# Fitting a helical minibinder to the mixed surface of PhoU

This site on PhoU, a phosphate-specific transport system accessory protein from Planctomycetota, asks a binder to handle several kinds of chemistry at once. A largely nonpolar patch runs into a band of carboxylates, which in turn borders a group of lysines and arginines. A partner has to cover the nonpolar surface while meeting charges of both signs, and any charge it takes out of water needs compensation. Every structure and binding effect described here is a computational prediction rather than a measurement.

Target sequence: MTRHIEHHIAQLKDSILRFGTIVEESISLSNTALFKQDVVLAQKVIANDAEIDRIEVELEEECLKVLALYQPVAADLRFVVAVLKINNDLERIGDLASNIAKTVSRLTTTGPFKLPQEISIMAKQAEEMVKKSLDAVVKADSDLARQIREEDDVVDAGRQAVHRLVVQQIQESPEKVESLLQINSVSKHLERIADMATNIAEDVIYMVTGEIVRHRHGDDIKST

Starting binder: NREEGIEEIEEVLEFLLKELEEEEKEYEEDDDVDEEEREKFRRKARRKKGNLNSALERIRKLR

Folding the sequences together gives this model.
């Protein structure tokens, strides 16, 4: 009986790590498509989203089966719950990568476009944060996970800078409003990818320590 | 023991449903999400709610 649960836990670990690799590649390819304005590569990223969706559904179903059949406790329960939450976060990242790829296609319909440098900074930082969050999952490294949560400031600052730039340029060149709104959408998607990387980091902390960081509503932590 | 473990799993599943409902609200209210993206998320959310509710029913029967 304990051998059955250990087998399923090992399978879930292998599955979430393989899923992480697939999503990490999707981010890398979406960023490359964005920087190189490569519509063919962007279409590949968009097409891969269906496979990401199928993997997420299958892994969720496996986690729920393990909960129902084996009623894991303590560390095993924390692990299955963490996989459920990381699985959802990875699918969200994959969806956001696909959305970035869709903006590449929209932006290139009128010829080459210019990206603000802030987009490049955000894209590299968000990709690195996801890589580090997955490394934290692989290593069960709560210290690395805590470090990742502090790296979000670069992406947040970039998002604000892009928003100001877009507003200013719409006023100066209203004929560019459609492309400027797409660039703004890219910065929003990149910010959300970084947010999902911090969520994965929080799930690693929960998995390793049993501690839940409860601050989304603000009432568990008097920081405001 | 066993009853506490089953109750904890039930609480986790209910929490995941609540998070999914919050995600739905965010997608419906986000002006940057187009209707195709909203419809994709609606289908996904419907499926995930079905799976979570089925798991809840199964867990509750163990009590």
């Amino acid at each position: 009986m304990t051998r059955h649960i250990e087998h399923h836990i090992a399978q879930l670990k292998d599955s979430i790590l393989r899923f992480g690799t697939i999503v990490e590649e999707s981010i890398s390819l979406s960023n490359t498509a964005l920087f190189k304005q490569d519509v063919v590569l962007a279409q590949k990223v968009i097409a891969n989203d269906a496979e990401i969706d199928r993997i997420e559904v299958e892994l969720e179903e496996e986690c729920l089966k393990v909960l129902a059949l084996y009623q894991p406790v303590a560390a095993d329960l924390r692990f299955v719950v963490a996989v459920l939450k990381i699985n959802n976060d990875l699918e969200r990242i994959g969806d956001l990568a696909s959305n970035i790829a869709k903006t590449v296609s929209r932006l290139t319909t009128t010829g080459p476009f210019k990206l603000p440098q802030e987009i490049s900074i955000m894209a590299k930082q968000a990709e690195e944060m996801v890589k580090k969050s997955l490394d934290a999952v692989v290593k069960a490294d709560s210290d690395l996970a805590r470090q990742i949560r502090e790296e979000d400031d670069v992406v947040d600052a970039g998002r604000q800078a892009v928003h100001r730039l877009v507003v200013q340029q719409i006023q100066e060149s209203p004929e560019k409003v459609e492309s400027l709104l797409q660039i703004n959408s890219v910065s929003k998607h990149l910010e959300r990818i970084a947010d999902m990387a911090t969520n994965i980091a929080e799930d690693v902390i929960y998995m390793v320590t049993g501690e839940i960081v409860r601050h989304r509503h603000g009432d568990d932590i008097k920081s405001t | 023991n066993r009853e506490e473990g089953i109750e904890e799993i039930e609480e986790v599943l209910e929490f995941l449903l609540k998070e999914l409902e919050e995600e739905e609200k965010e997608y419906e209210e986000d002006d940057d999400v187009d209707e195709e993206e909203r419809e994709k998320f609606r289908r996904k959310a419907r499926r995930k709610k079905g799976n979570l509710n089925s798991a809840l029913e199964r867990i509750r029967k163990l009590r």

The binder is 63 residues long, with two helices joined by a loop. Its ends lie over the target's Leu64, Leu67, Ala68, Gln71 and Leu77. Basic side chains on helix 2 face the target's acidic band, including Asp53, Glu56 and Glu60, while the acidic loop approaches the target's Lys188 and Arg192. Each step makes one or two substitutions in the template, meaning the best binder so far.

## The helix faces and their polar edges

The first step is Leu16Glu, in helix 1, where the leucine only grazes the target's Leu84 and Lys85. The substitution is expected to hurt binding badly, and the template stays as it is. Glu16 does form a salt bridge with that lysine, but the binder's Glu19 already pairs with it in the starting design. Probably the added carboxylate costs more in lost hydration and crowding of negative charge than the ion pair returns.

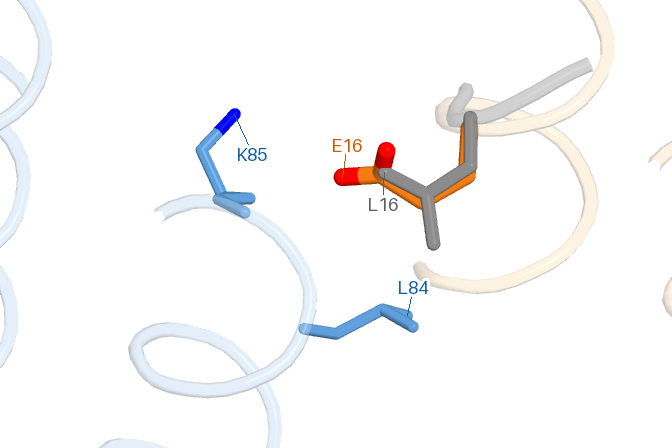
Leu16Glu beside the target's Leu84 and Lys85, with the old side chain in gray, the new one in orange and target residues in blue. Throughout, dashed lines are the polar contacts of just the one model drawn; the text counts only contacts that most of the models share.

Next, Ile6Met comes together with Glu37His. Ile6, in helix 1, brushes the target's Gln71, and Glu37, in helix 2, hydrogen-bonds to the target's Asn99. This pair is expected to hurt and is set aside. Met6 packs against Gln71, to which the binder's Arg2 now hydrogen-bonds, while His37 exchanges Asn99 for a hydrogen bond to the target's Lys102. Removing a negative charge near that lysine may be the cost, though the two substitutions cannot be judged separately.

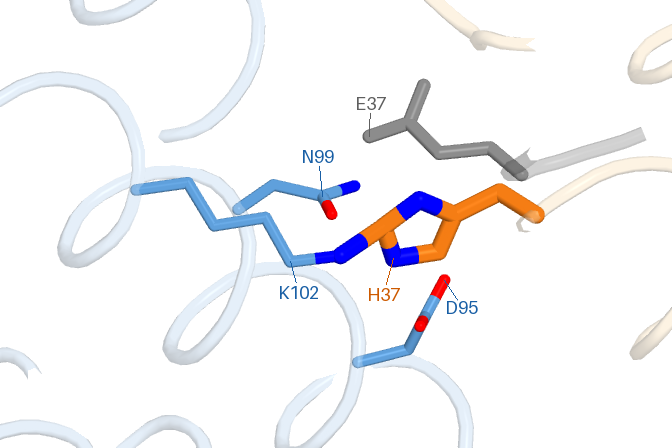
Glu37His with the target's Asp95, Asn99 and Lys102.

Tyr27Leu and Ile59Val shorten a side chain on each helix. Tyr27 hydrogen-bonds to the target's Asp95, and Ile59 rests on the target's Ala68. Binding is expected to stay about the same, so neither is kept. Leu27 has no persistent partner, Val59 still reaches Ala68, and the binder's Arg47 gains a salt bridge to the target's Glu60. The tyrosine's hydrogen bond appears dispensable, unless the new ion pair is masking its loss.

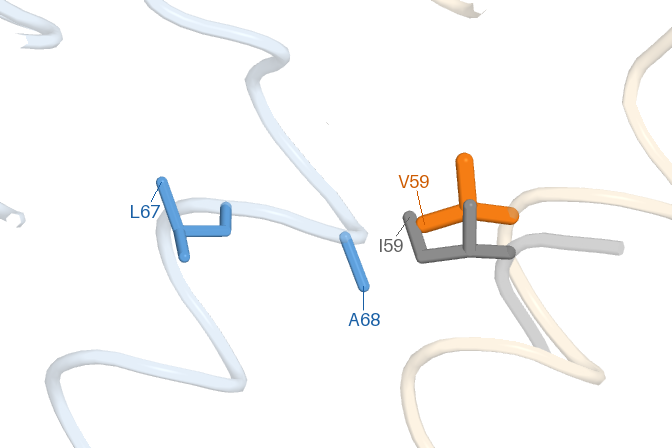
Ile59Val next to the target's Leu67 and Ala68.

## The nonpolar patch and the acidic band

Ile9Val trims one carbon from a helix 1 side chain that lies against the target's Leu67, Gln71 and Leu77. This is expected to help, and the Val9 design becomes the template. Valine keeps Leu67 and Gln71 but gives up Leu77, which the binder's Val12 takes over. The binder's Ile6 settles onto Gln71 and its Lys40 onto the target's Asp95, while its Leu52 leaves the target's Leu64. Such scattered changes suggest that the smaller side chain lets the whole binder seat a little differently.

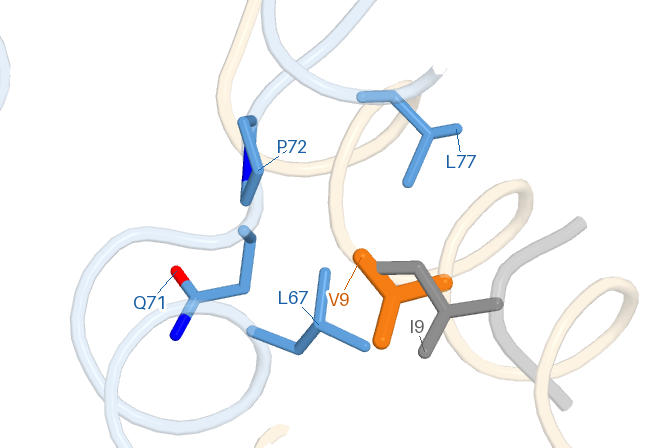
Ile9Val among the target's Leu67, Gln71, Pro72 and Leu77.

On helix 2, Lys48Trp replaces a lysine that forms salt bridges with the target's Glu56 and Glu60. The exchange is expected to hurt, and the lysine stays. The indole lies across the target's Glu60, Leu64 and Leu84, but the ion pairs are gone. Added nonpolar contact apparently fails to make up for covering an acidic surface without a countercharge.

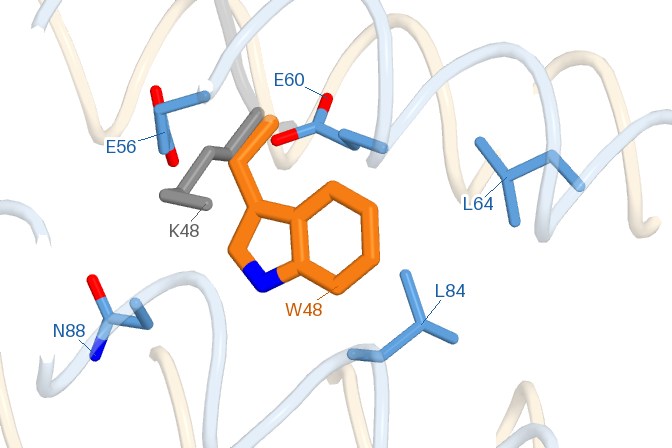
Lys48Trp with the target's Glu56, Glu60, Leu64, Leu84 and Asn88.

Val9Trp and Lys40Tyr bring aromatic rings to both regions. Val9 touches the target's Leu67 and Gln71, while Lys40 pairs with the target's Asp49, Asp53 and Asp95. Together they are expected to hurt severely, and both are dropped. The binder can no longer be placed reliably on the target, so there are no new contacts to interpret. Crowding at position 9 and loss of charge at position 40 are both plausible causes, and this step does not distinguish them.

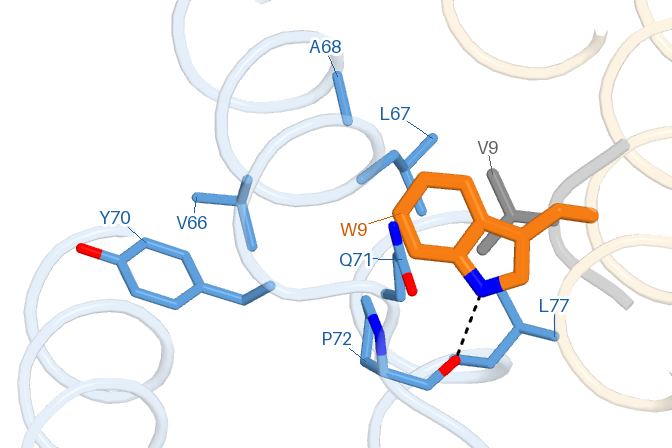
Val9Trp with the target's Leu67, Gln71, Leu77 and neighboring residues.

## The basic surface and its border

Glu19Arg reverses the charge of the helix 1 residue that forms a salt bridge with the target's Lys85. The reversal is expected to hurt a great deal, leaving the template unchanged. Arg19 touches the target's Asp219 but also comes close to the target's Arg216. Elsewhere, the binder's Lys48 and Leu52 gain packing against the target's Glu60 and Leu64 respectively, and its Lys40 loses packing against the target's Asp95. The likeliest explanation is that an attractive pair has been traded for repulsion between positive charges.

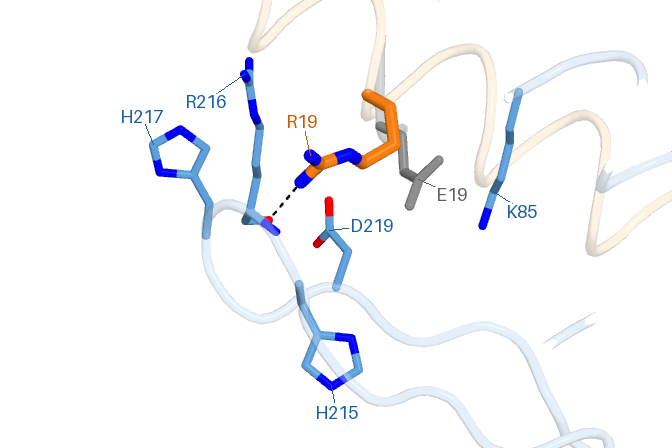
Glu19Arg with the target's Lys85, His215, Arg216, His217 and Asp219.

Lys44Asn alters a helix 2 residue in mixed surroundings: on the target, the lysine hydrogen-bonds to Asn88 and pairs with Glu91, yet sits near Arg92. Little change in binding is expected, and the substitution is not adopted. Asn44 hardly reaches Glu91, but the binder's Lys40 picks up that salt bridge, and its Lys48 takes on Asn88 while releasing the target's Glu60. Neighboring lysines seem able to cover the loss, perhaps aided by relief of the repulsion from Arg92.

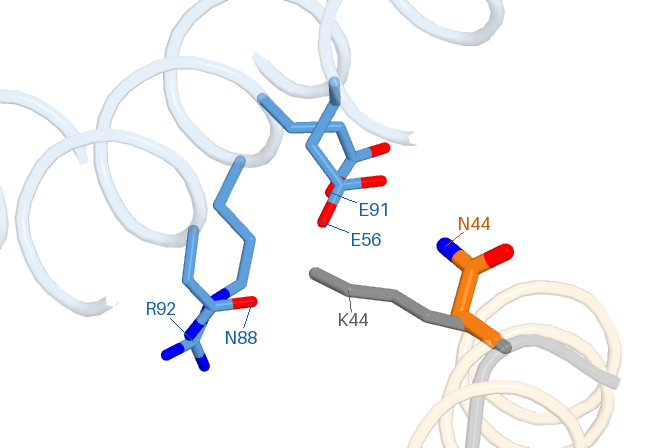
Lys44Asn with the target's Glu56, Asn88, Glu91 and Arg92.

## The loop and the start of helix 1

Asp32Glu lengthens a loop residue that lies against the target's Lys188 and forms a salt bridge with it. This is expected neither to help nor to hurt appreciably, so the template keeps its aspartate. Glu32 preserves the interactions with Lys188 and extends a salt bridge to the target's Arg159. An extra ion pair may be worth little here because water competes for it and the longer side chain has more freedom to lose.

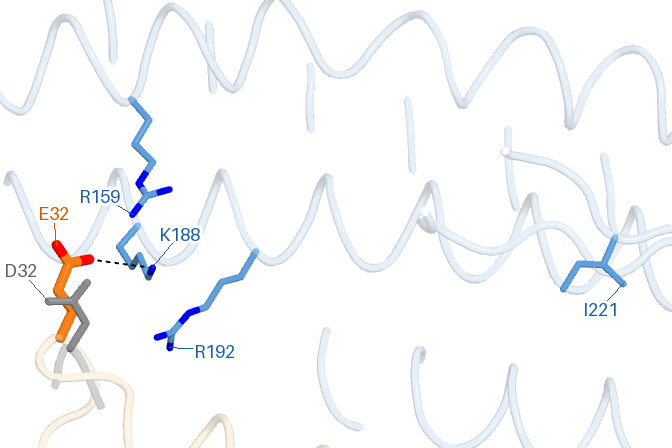
Asp32Glu with the target's Arg159, Lys188, Arg192 and Ile221.

The following step combines Glu8Gly with Asp32Glu. Glu8 skims the target's Val73, Ala74 and Leu77, and Asp32 pairs with the target's Lys188 as before. The combination is expected to help, and both substitutions join Val9 in the template. Gly8 makes only faint contact with Leu77, and Glu32 again bridges the target's Arg159 and Lys188. Since Asp32Glu alone is neutral, Glu8Gly seems to make the difference, by itself or in concert with the loop change. Taking a carboxylate away from a nonpolar surface could account for the gain.

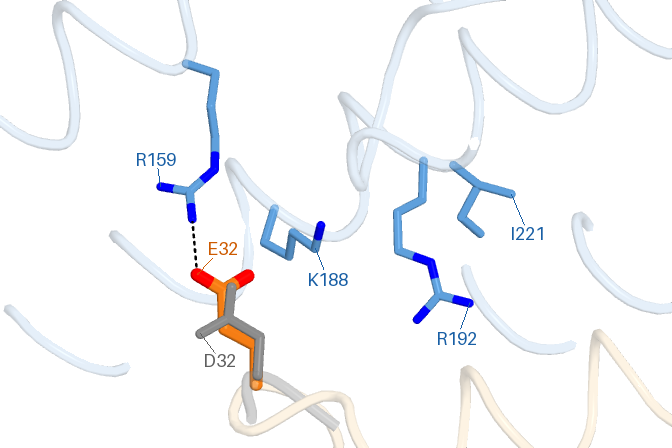
Asp32Glu, made here alongside Glu8Gly, with the target's Arg159, Lys188, Arg192 and Ile221.

## The center and rim of the interface

Asn53Glu adds a charge at a helix 2 position that has no lasting contact with the target. Predicted binding is essentially unchanged, and Asn53 remains. The glutamate finds no partner either, which fits a position lying outside the interface.

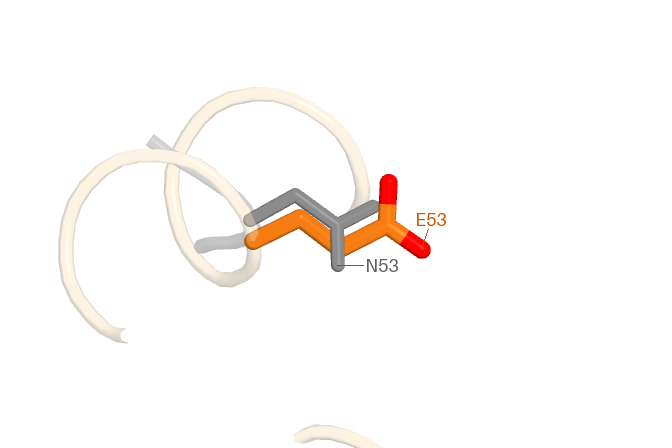
Asn53Glu, with no target residue near enough to be shown.

Val12Leu and Lys48His change one contact residue on each helix. Val12 sits on the target's Leu77 and Val81, and Lys48 pairs with the target's Glu56 and Glu60. These substitutions are expected to hurt greatly and are discarded. Leu12 retains only Val81, while His48 lies against Glu60 and hydrogen-bonds to it and to the target's Asn88, without the former salt bridges. The binder's Lys40 also loses the target's Asp53, and its Arg58 comes off the target's Ala68. As with tryptophan, losing the positive charge at position 48 may matter, but the bulkier leucine could also be displacing the binder.

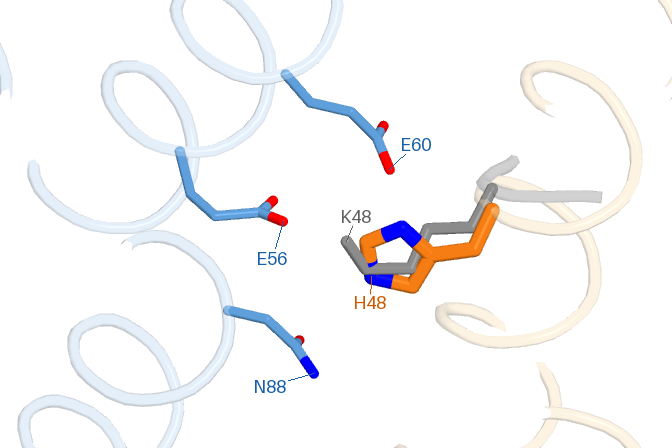
Lys48His with the target's Glu56, Glu60 and Asn88.

Gly5Ala adds a methyl group early in helix 1, where the glycine lightly touches the target's Gln71, Pro72 and Val73. The expected effect is negligible, so the template is unaltered. Ala5 packs against Gln71, as does the binder's Ile59. Extra contact with this polar rim residue seems to offer little.

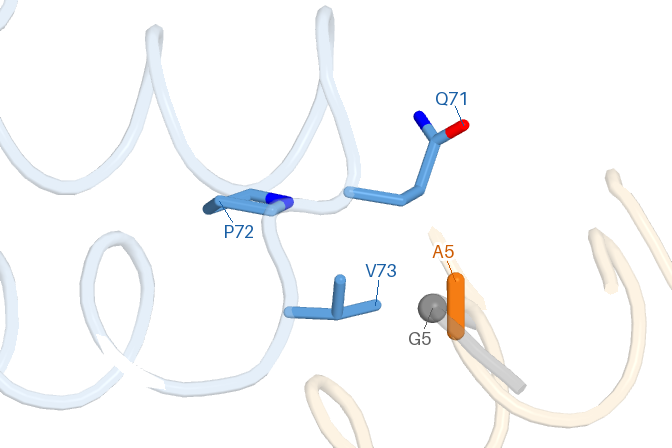
Gly5Ala beside the target's Gln71, Pro72 and Val73.

## Around the target's Arg92 and the tip of helix 2

Lys44Asn returns, now in the template carrying Gly8 and Glu32. Here too the lysine engages the target's Asn88 and Glu91, close to the target's Arg92. Binding is again expected to hold roughly level, and Lys44 is retained. Asn44 keeps a marginal contact with Glu91, the binder's Lys48 shifts from the target's Glu60 to Asn88, and its Ile59 meets the target's Gln71. This time the binder's Lys40 gains no bridge to Glu91, so that particular compensation appears unnecessary.

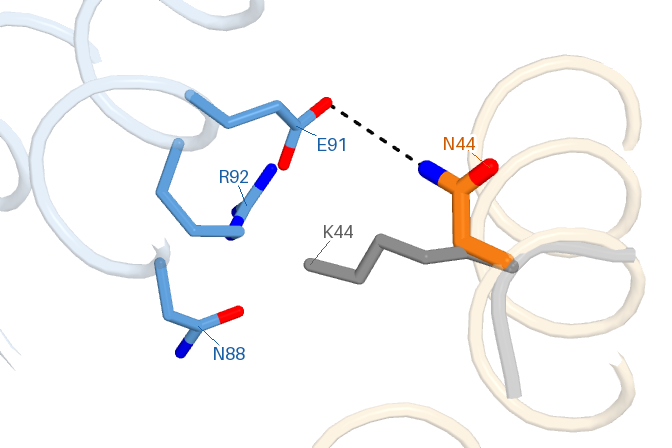
Lys44Asn near the target's Asn88, Glu91 and Arg92.

Lys44Asn is then paired with Leu62Met. Lys44 starts with the same partners, and Leu62, at the tip of helix 2, leans on the target's Gln71. The pair is expected to make no real difference and is not carried forward. Met62 keeps the Gln71 contact, and Asn44 again scarcely meets the target's Glu91. The binder's Lys40 bridges to that glutamate, while its Lys48 trades the target's Glu60 for the target's Asn88. Methionine seems an adequate stand-in for leucine at this edge.

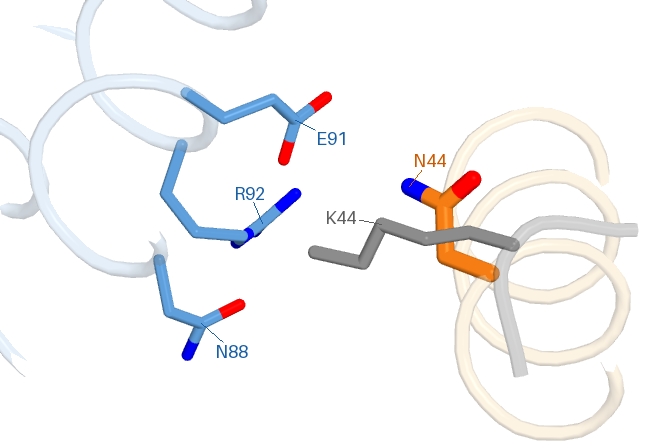
Lys44Asn, made here alongside Leu62Met, with the target's Asn88, Glu91 and Arg92.

Glu23Lys and Arg58Glu reverse a charge on each helix. Glu23 lies along the target's Arg92 and forms a salt bridge with it, while Arg58 rests against the target's Ala68. Binding is expected to remain much as it was, and the template stands. Lys23 now places a positive charge near Arg92, and Glu58 almost loses touch with Ala68. Both changes look unfavorable, so the contacts do not explain this tolerance.

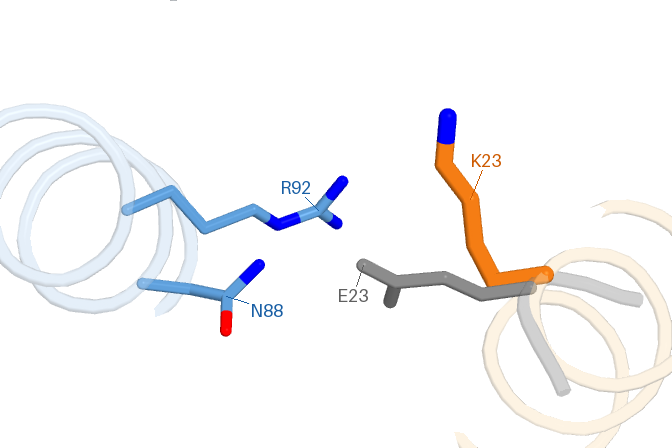
Glu23Lys with the target's Asn88 and Arg92.

## What PhoU asks of a binder

The best design overall carries Glu8Gly, Ile9Val and Asp32Glu. It is predicted to bind better than the starting design, and its interface is modelled with confidence.

Final binder: NREEGIEGVEEVLEFLLKELEEEEKEYEEDDEVDEEEREKFRRKARRKKGNLNSALERIRKLR

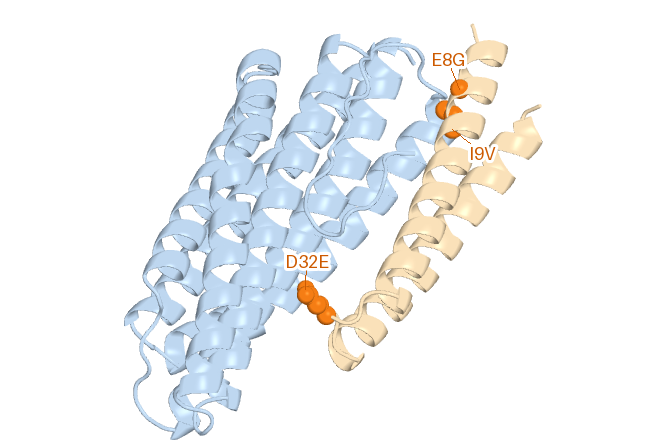
The whole final complex, with the target in pale blue, the binder in pale orange and the side chains that differ from the start as orange spheres.

Over the target's nonpolar patch, the predictions favor compact, uncharged binder residues: valine at position 9 against Leu67 and Gln71, valine at 12 against Leu77 and Val81, and glycine in place of the acid at 8, at least alongside Glu32. Across the polar surface they favor complementary charge. The binder's Glu19 should face the target's Lys85, and its Lys48 the target's Glu56 and Glu60. The binder's Lys40 also looks worth keeping among the target's aspartates, although the evidence for it, as for Val12, comes only from a paired substitution.

There is more freedom elsewhere on the binder. Either acid at position 32 suits the target's Lys188, and positions 5, 23, 27, 44, 53, 58, 59 and 62 tolerate the replacements tried, several of them only tested in pairs. The predictions argue against a carboxylate at 16, a positive charge at 19 and an aromatic ring in place of the lysine at 48, and less directly against extra bulk at 9 or 12. A new salt bridge or packing contact does not by itself improve predicted binding here; the favored designs keep the central charges matched and meet the nonpolar patch with small side chains.